# Side-chain preferences of a minibinder against a mannosyltransferase

The surface covered by the binder was largely hydrophobic, formed by helices and loops rich in aromatic and aliphatic side chains, with a few polar and basic residues. It belongs to a GDP-mannose-dependent alpha-(1-6)-phosphatidylinositol monomannoside mannosyltransferase from Hyphomicrobiales. The 66-residue minibinder engaged it mainly through helix 3. All structures were computed, and every effect on binding is a prediction rather than a measurement.

Target sequence: MKVAVVHDWLPVFSGAEQVLSAIMQSTGPSDLYTLFNFLNDSDLEKIGAREIFTSYLDRLPFRENYYRYTFPFCPSAIESFDLAEYDLVLSSSAAFAKGVIVHPHQRHIAYVHTAVRYAWDQTFEYMRRTSMSKLPFGPILRQSLHKLRIWDYRSAQGADVLLANSSVVQRRIEQIYGRRSYVLHPPVDVDSFPMQAEKDDYYVCASRLVPYKRFDLVVDAFKDMPNRKLIVCGDGPELNRLKERAGPNVSFAGHLPRAELIKTISEAKAFIFPAYEDFGIVMAEALSSGTPVIAYTRGGAQDIVVPHGERDATGVLFPTQTAKAIVDAVDTFESAHCAFSPEACHARANLFASHNFNRKLDQFIASTMDKNFSRDDLMTVE

Starting binder: HSFREIMRDAYEETKDTDNFDEVLDYMEEVLIENFGFDPEEDADDLRDGAIFFYVWFQFLFRPFFQ

Modelled complex:
């Protein structure tokens, strides 16, 4: 079986590229097609591709500085890949890779990291925030987004099988594209987060400090809980604003080396995740350390956290992105102090272990390549 | 000058430059001179507009992008 793997672009080695590496473990060293490749040799070795092919966009001068601005041209560039020689095409898609052209004798599995949010549910927010929305570029941008929405709908119809990284993405695939998809959660490196049963008397949140992570809400919540300690890990444009808002019970650790970050998460009483994200790997990492999670109920937390009141609960979900909701959730957590065992958290996180990702992906590949395959049949993986 | 003529001139002036900051400085001047951008009031928009303008003319004037 000859396999092509297609991935939107390779700007840095981050969460999507970790999934790409895991996909390549299931396919073996396969040819990789991508719009741009900016990775160094060390990061490329982590992917494990047989050969890497890039689009004509990867010939543009200075492309590293502006590759995101090329989105009006990425559809035609992704379609330019001639994949006819392969039996299986496996696309790893945030926006474009699922849109590759395949032939009737081929099978196509698309792993969808997200729906194109700036073109769909966030299009008006995107237009307001981007400097490109102003004359003379506003009408051009609006027309480009309109064309992108048309193409994006078409791009979701070609794959024989769609895999969604979470229940949130699965719902968006149904809503936007009208397609069935199967949830396949991203691989989590649970072995790097061994269980710690001994907890210290502090809460933790950790990420890059950008506005959509909503660490402002956590900082504000802990002003109303002066006897509870919070450690904020990470760096980013919000750091100074967060420091100015914070009470004396909030510490800012900055960017921690990986080993120190793991230790800080593992020893925390609970990990707080206020953001709306499609999955949120860091929540599963915290659970692997035996650390319960207090999270906003929408998004990936629905898939990761077993809420208070259920058997083997692993945390508390809060219904709104407000400081008050976070305070109420922490109060609930404190009142239920014996309900959240480190062992239950660790066991939950193991469901997202990398070997489970690959075992399920192998089953999807086998079922899709079966001579009796039909799109209309429901697939079940174990 | 027409929009296409302005873009062609910008492409011809910058296609052999090997410093992207110089390319963007030139594109900002084009925006100020031809499209009414104010370097003080539009300062936050000017650099992003220059990038978008540069990317746009790549597809009009570089033949290898068809």
């Amino acid at each position: 079986m000859k396999v092509a793997v297609v991935h939107d672009w390779l700007p840095v080695f981050s969460g999507a590229e970790q999934v790409l590496s895991a996909i390549m473990q299931s396919t073996g060293p396969s040819d990789l097609y991508t719009l741009f490749n900016f990775l160094n040799d060390s990061d490329l070795e982590k992917i494990g591709a047989r050969e890497i092919f890039t689009s004509y966009l990867d010939r543009l001068p200075f492309r590293e500085n502006y590759y995101r601005y090329t989105f009006p041209f990425c559809p035609s560039a992704i379609e330019s890949f001639d994949l006819a020689e392969y039996d299986l095409v496996l696309s790893s898609s945030a926006a474009f890779a699922k849109g590759v052209i395949v032939h009737p004798h081929q099978r196509h599995i698309a792993y969808v990291h997200t729906a194109v949010r700036y073109a769909w549910d966030q299009t008006f927010e995107y237009m307001r925030r981007t400097s490109m929305s102003k004359l003379p570029f506003g009408p051009i941008l609006r027309q480009s987004l309109h064309k992108l929405r048309i193409w994006d709908y078409r791009s979701a119809q070609g794959a024989d099988v769609l895999l969604a990284n979470s229940s949130v993405v699965q719902r968006r695939i149904e809503q936007i594209y009208g397609r069935r998809s199967y949830v396949l959660h991203p691989p989590v490196d649970v072995d790097s987060f061994p269980m710690q049963a001994e907890k210290d008397d502090y809460y933790v949140c950790a990420s890059r400090l950008v506005p959509y992570k909503r660490f402002d809400l956590v900082v504000d919540a802990f002003k109303d809980m002066p006897n509870r300690k919070l450690i904020v890990c990470g760096d980013g444009p919000e750091l100074n604003r967060l420091k100015e808002r914070a009470g004396p019970n909030v510490s800012f650790a900055g960017h921690l080396p990986r080993a120190e970050l793991i230790k800080t998460i593992s020893e925390a009483k609970a990990f707080i995740f206020p953001a709306y994200e499609d999955f949120g790997i860091v929540m599963a990492e915290a659970l692997s350390s035996g650390t319960p999670v207090i999270a906003y109920t929408r998004g990936g937390a629905q898939d990761i956290v077993v809420p208070h009141g259920e058997r083997d609960a692993t945390g508390v979900l809060f219904p709104t992105q407000t400081a008050k909701a976070i305070v109420d959730a922490v109060d609930t957590f404190e009142s239920a102090h014996c309900a959240f065992s480190p062992e239950a958290c660790h066991a939950r996180a193991n469901l997202f272990a990398s070997h489970n990702f690959n075992r399920k992906l192998d089953q999807f590949i086998a079922s899709t390549m079966d001579k009796n395959f039909s799109r209309d049949d429901l697939m079940t993986v174990e | 000058h027409s929009f296409r003529e302005i873009m062609r001139d910008a492409y011809e002036e910058t296609k052999d430059t090997d410093n992207f900051d110089e390319v963007l400085d030139y594109m900002e001047e084009v925006l100020i001179e031809n499209f009414g951008f104010d370097p003080e009031e539009d300062a936050d928009d000017l650099r992003d507009g220059a990038i978008f303008f540069y990317v746009w003319f790549q597809f009009l004037f570089r033949p290898f992008f068809q």

Each variant was made from, and compared with, the best design so far, termed the incumbent.

## Helices 2 and 3 and their connecting loop

F20L shortened a helix 2 side chain that lay against target Phe62, Asn65 and Tyr66. With this mutation, the predicted association seemed to hold, and the starting design remained the incumbent. Leucine still reached Phe62 and Asn65, but both it and binder Ile51 lost Tyr66, a loss apparently tolerated in this background.

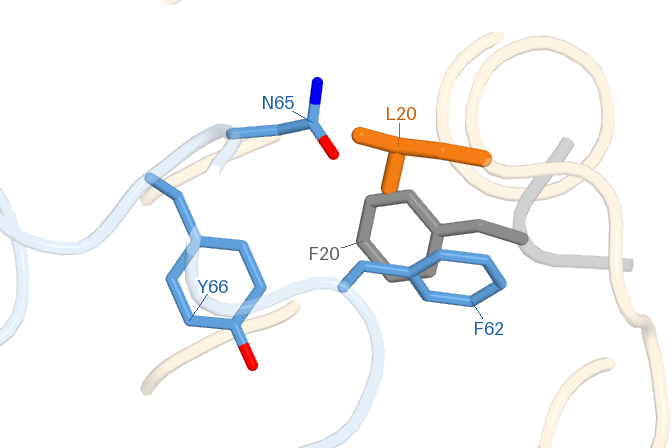
F20L is shown with the old side chain in gray, the new one in orange, and target Phe62, Asn65 and Tyr66 in blue. Only one of the repeated predictions is pictured each time, with dashes for its possible hydrogen bonds; only those that persist from model to model count as bonds in the text.

G49A added a methyl group in helix 3, where glycine had no stable target contact. Relative to the incumbent, it made a better predicted binder and was carried forward. Ala49 met target Met132 and Leu135, while binder Phe3, Met7 and Gly36 also gained contacts. Alanine probably filled a small hydrophobic space and may have steadied the helix.

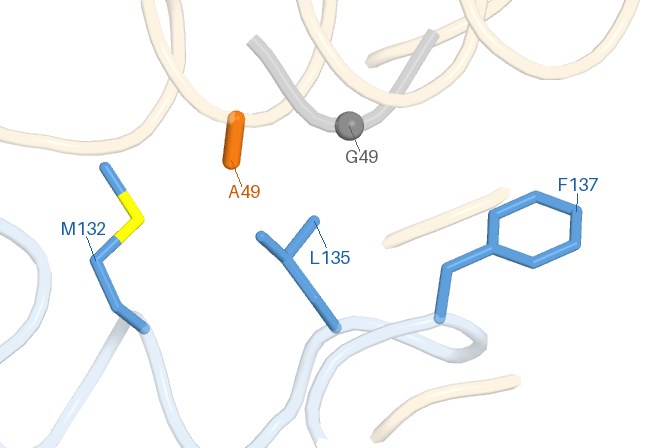
G49A is shown with target Met132, Leu135 and Phe137.

F35E/F52M replaced a loop residue resting on target Pro136 and a helix 3 residue touching target Tyr69 and Phe71. The computed consequence was that binding held, and the pair was not retained. Glu35 still touched Pro136, while Met52 kept Tyr69 and exchanged Phe71 for target Leu135. Gains and losses may have balanced, although neither mutation was tested alone.

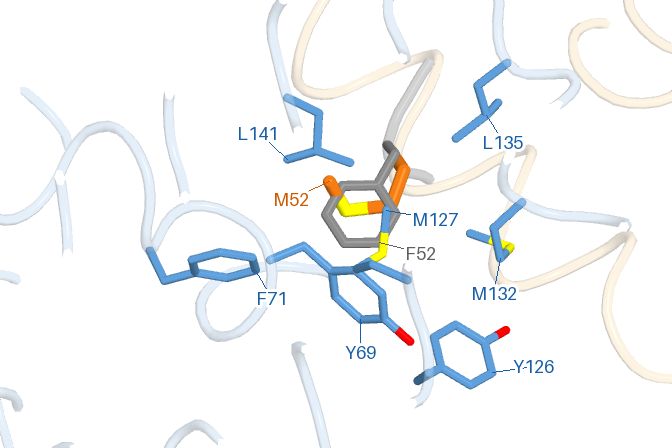
F52M is shown with target Tyr69, Phe71, Met132, Leu135 and nearby residues.

F59M altered a helix 3 residue that lay against target Leu57, Leu60 and Phe73. Its predicted effect on binding was favorable, and it joined G49A in the incumbent. Methionine kept the same partners, while new contacts elsewhere included binder Val23 with target Phe62 and binder Phe61 with target Phe137. A flexible chain in place of a rigid ring may have let the binder settle more comfortably.

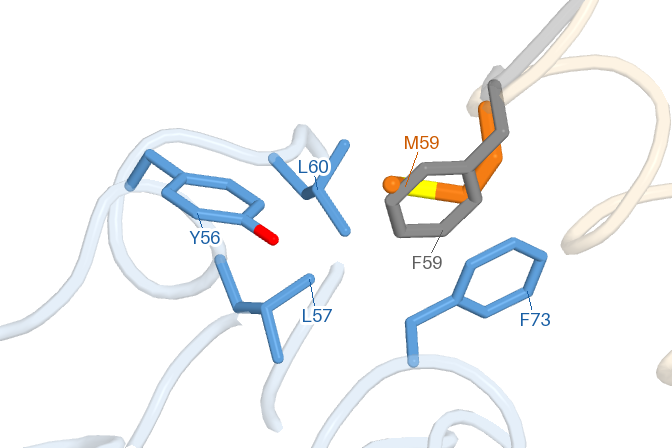
F59M is shown with target Tyr56, Leu57, Leu60 and Phe73.

F20L was then made in the G49A/F59M background, again removing the ring beside target Phe62, Asn65 and Tyr66. Judged against the incumbent, the variant's modelled hold was looser, and Phe20 stayed. Leucine again missed Tyr66, and the newly acquired contacts of binder Val23 and Phe61 disappeared, although the binder's C-terminal end gained others. The ring's value therefore seemed to depend on how the remaining interface was seated.

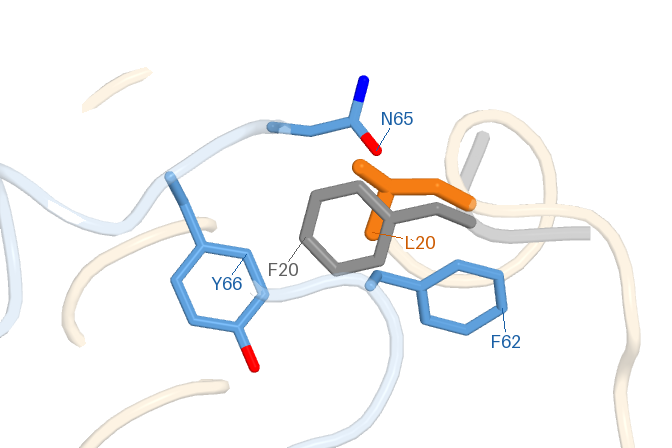
F20L is shown beside target Phe62, Asn65 and Tyr66.

## Along helix 3

F64E introduced a negative charge near the binder's C-terminus, where phenylalanine had no persistent target partner. With this mutation, the computed association appeared unchanged, and the incumbent stood. Glu64 only grazed target Arg59 and formed no salt bridge, suggesting a peripheral position.

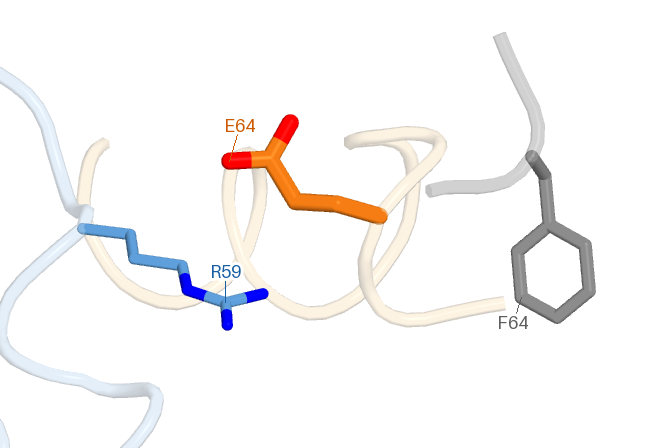
F64E is shown near target Arg59, with the old binder superimposed on the new pose.

V55I enlarged a side chain nestled among target Tyr66, Tyr69, Thr70 and Phe73. Relative to the incumbent, it gave an equivalent predicted binder and was not adopted. Isoleucine kept all these partners, and binder Met59 additionally reached target Tyr56. The site apparently accommodated the extra carbon without benefiting from it.

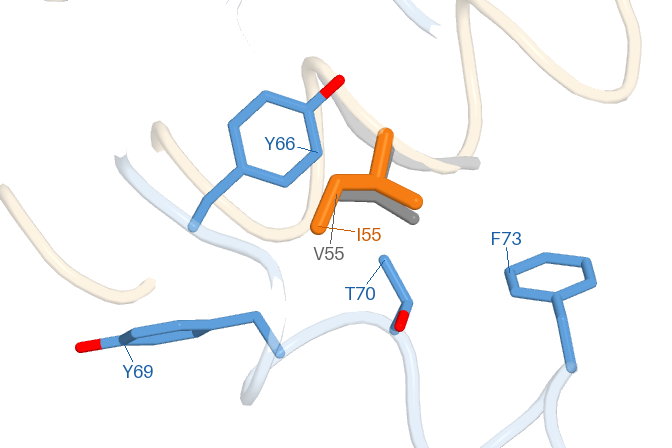
V55I is shown with target Tyr66, Tyr69, Thr70 and Phe73.

R62K exchanged one basic residue for another at a position that lightly brushed target Pro61. Binding was predicted to hold, and arginine was kept. Lysine made the same marginal contact, consistent with a conservative change at the edge of the interface.

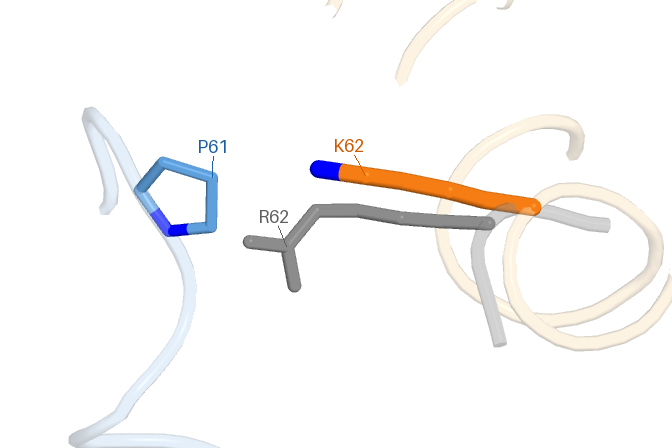
R62K is shown with target Pro61.

A49W/M59W placed tryptophans where alanine had touched target Met132 and Leu135, and methionine had touched target Leu57, Leu60 and Phe73. The computed effect on binding was unfavorable, and the pair was discarded. Trp49 instead met target Met127, Ser131, Phe137 and Leu141, while Trp59 touched only target Leu60 and Pro61. The backbone hydrogen bond from binder Gly36 to target Lys134 also disappeared. The added bulk probably shifted the binder, although neither mutation could be blamed individually.

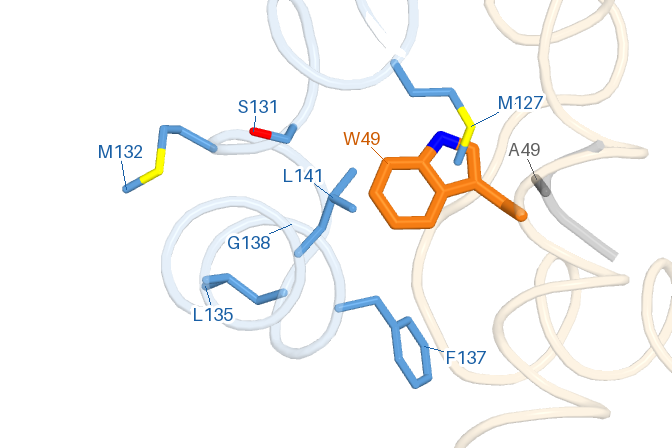
A49W is shown with target Met127, Ser131, Met132, Leu135, Phe137, Gly138 and Leu141.

D45P removed an aspartate that formed a salt bridge with target Arg129 and a hydrogen bond with target Ser131. Against the incumbent, the predicted grip was looser, so Asp45 remained. Proline rested on target Thr130 and supplied neither polar interaction. That loss was the likely cause, perhaps compounded by proline's constraint on the helical backbone.

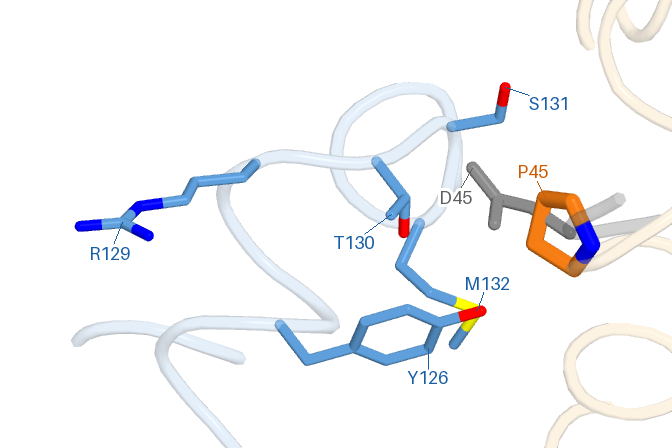
D45P is shown with target Tyr126, Arg129, Thr130, Ser131 and Met132.

## Around the target's loops

V23F enlarged a helix 2 residue that touched target Phe62. With this mutation, the predicted association deteriorated sharply, and valine was retained. Phe23 found no lasting target contact, although binder Tyr54 gained a hydrogen bond to the backbone of target Pro61. The ring may have been too large for this position, but the contacts alone did not explain the size of the decline.

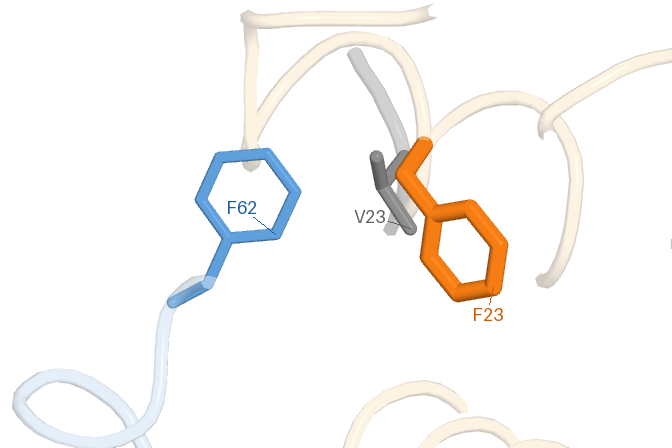
V23F is shown with target Phe62.

T17M/F37W changed two binder loop residues: threonine had skimmed target Phe62, and phenylalanine had lain against target Ser131, Lys134 and Leu135. The pair made a better predicted binder than the incumbent and was carried forward. Met17 still only skimmed Phe62. Trp37 kept the earlier partners, added target Met132 and hydrogen-bonded to the Lys134 backbone, while binder Asp42 gained a hydrogen bond to Ser131. An indole offers both a broad surface and an NH donor, which may suit this loop, but the two contributions were not separated.

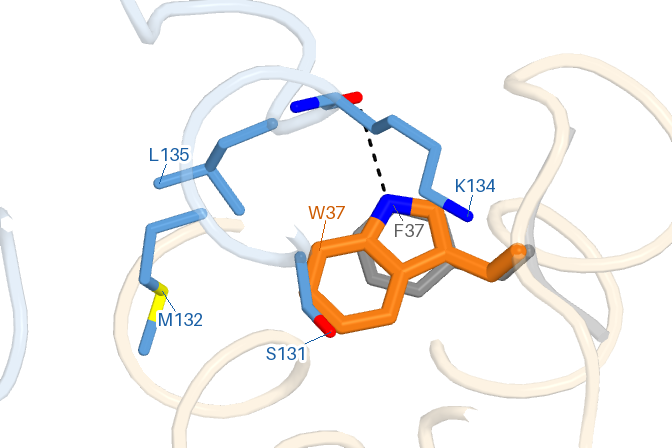
F37W is shown with target Ser131, Met132, Lys134 and Leu135.

F3A/V55I removed a helix 1 ring from target Phe137 and enlarged the valine beside target Tyr66, Thr70 and Phe73. The modelled consequence was that binding worsened, and neither mutation was kept. Ala3 scarcely reached target Pro136, Ile55 traded Thr70 for target Tyr69, and binder Trp37 lost its hydrogen bond. The earlier neutrality of V55I pointed toward F3A as the cause, although that comparison came from a different background.

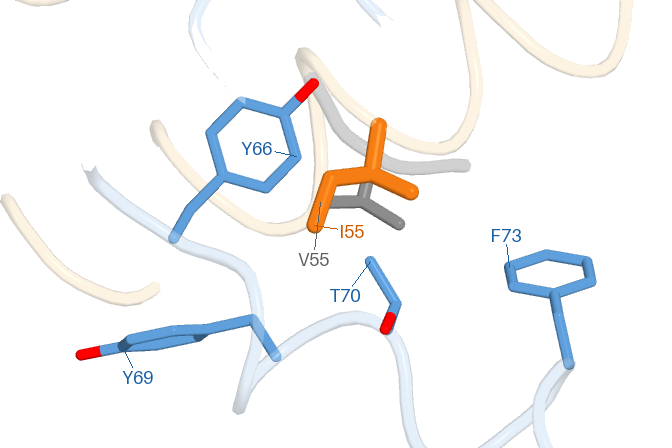
V55I is shown among target Tyr66, Tyr69, Thr70 and Phe73.

## The whole interface

The best design overall carried T17M/F37W/G49A/F59M and was predicted to bind far better than the starting design, with a confidently modelled interface.

Final binder: HSFREIMRDAYEETKDMDNFDEVLDYMEEVLIENFGWDPEEDADDLRDAAIFFYVWFQMLFRPFFQ

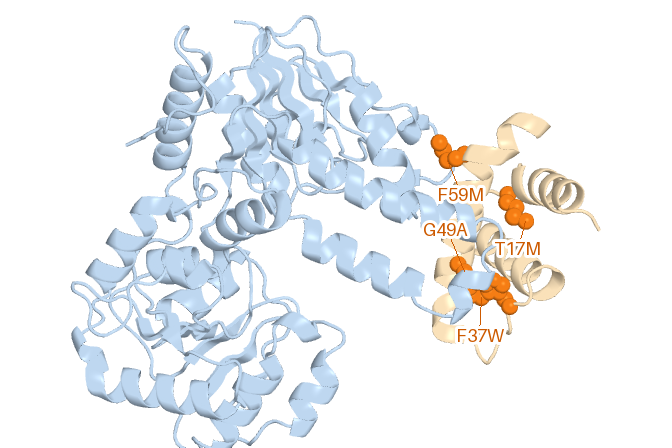
The final complex is shown with the target in pale blue, the binder in pale orange, and side chains differing from the start as orange spheres.

The predictions favored a hydrophobic face on binder helix 3, with Ile51, Phe52, Val55 and Trp56 covering the target's aromatic stretch from Tyr66 to Phe73. On that helix they preferred a small alanine at 49, a flexible methionine at 59, and an aspartate at 45 facing target Arg129 and Ser131. Around it, they favored aromatic rings at binder positions 3 and 20, a compact valine at 23, and Trp37 in combination with Met17. Binder positions 62 and 64 were indifferent to the mutations tried. The changes to avoid were phenylalanine at 23 above all, followed by paired tryptophans at 49 and 59, proline at 45, and, in the later backgrounds, F20L or F3A/V55I.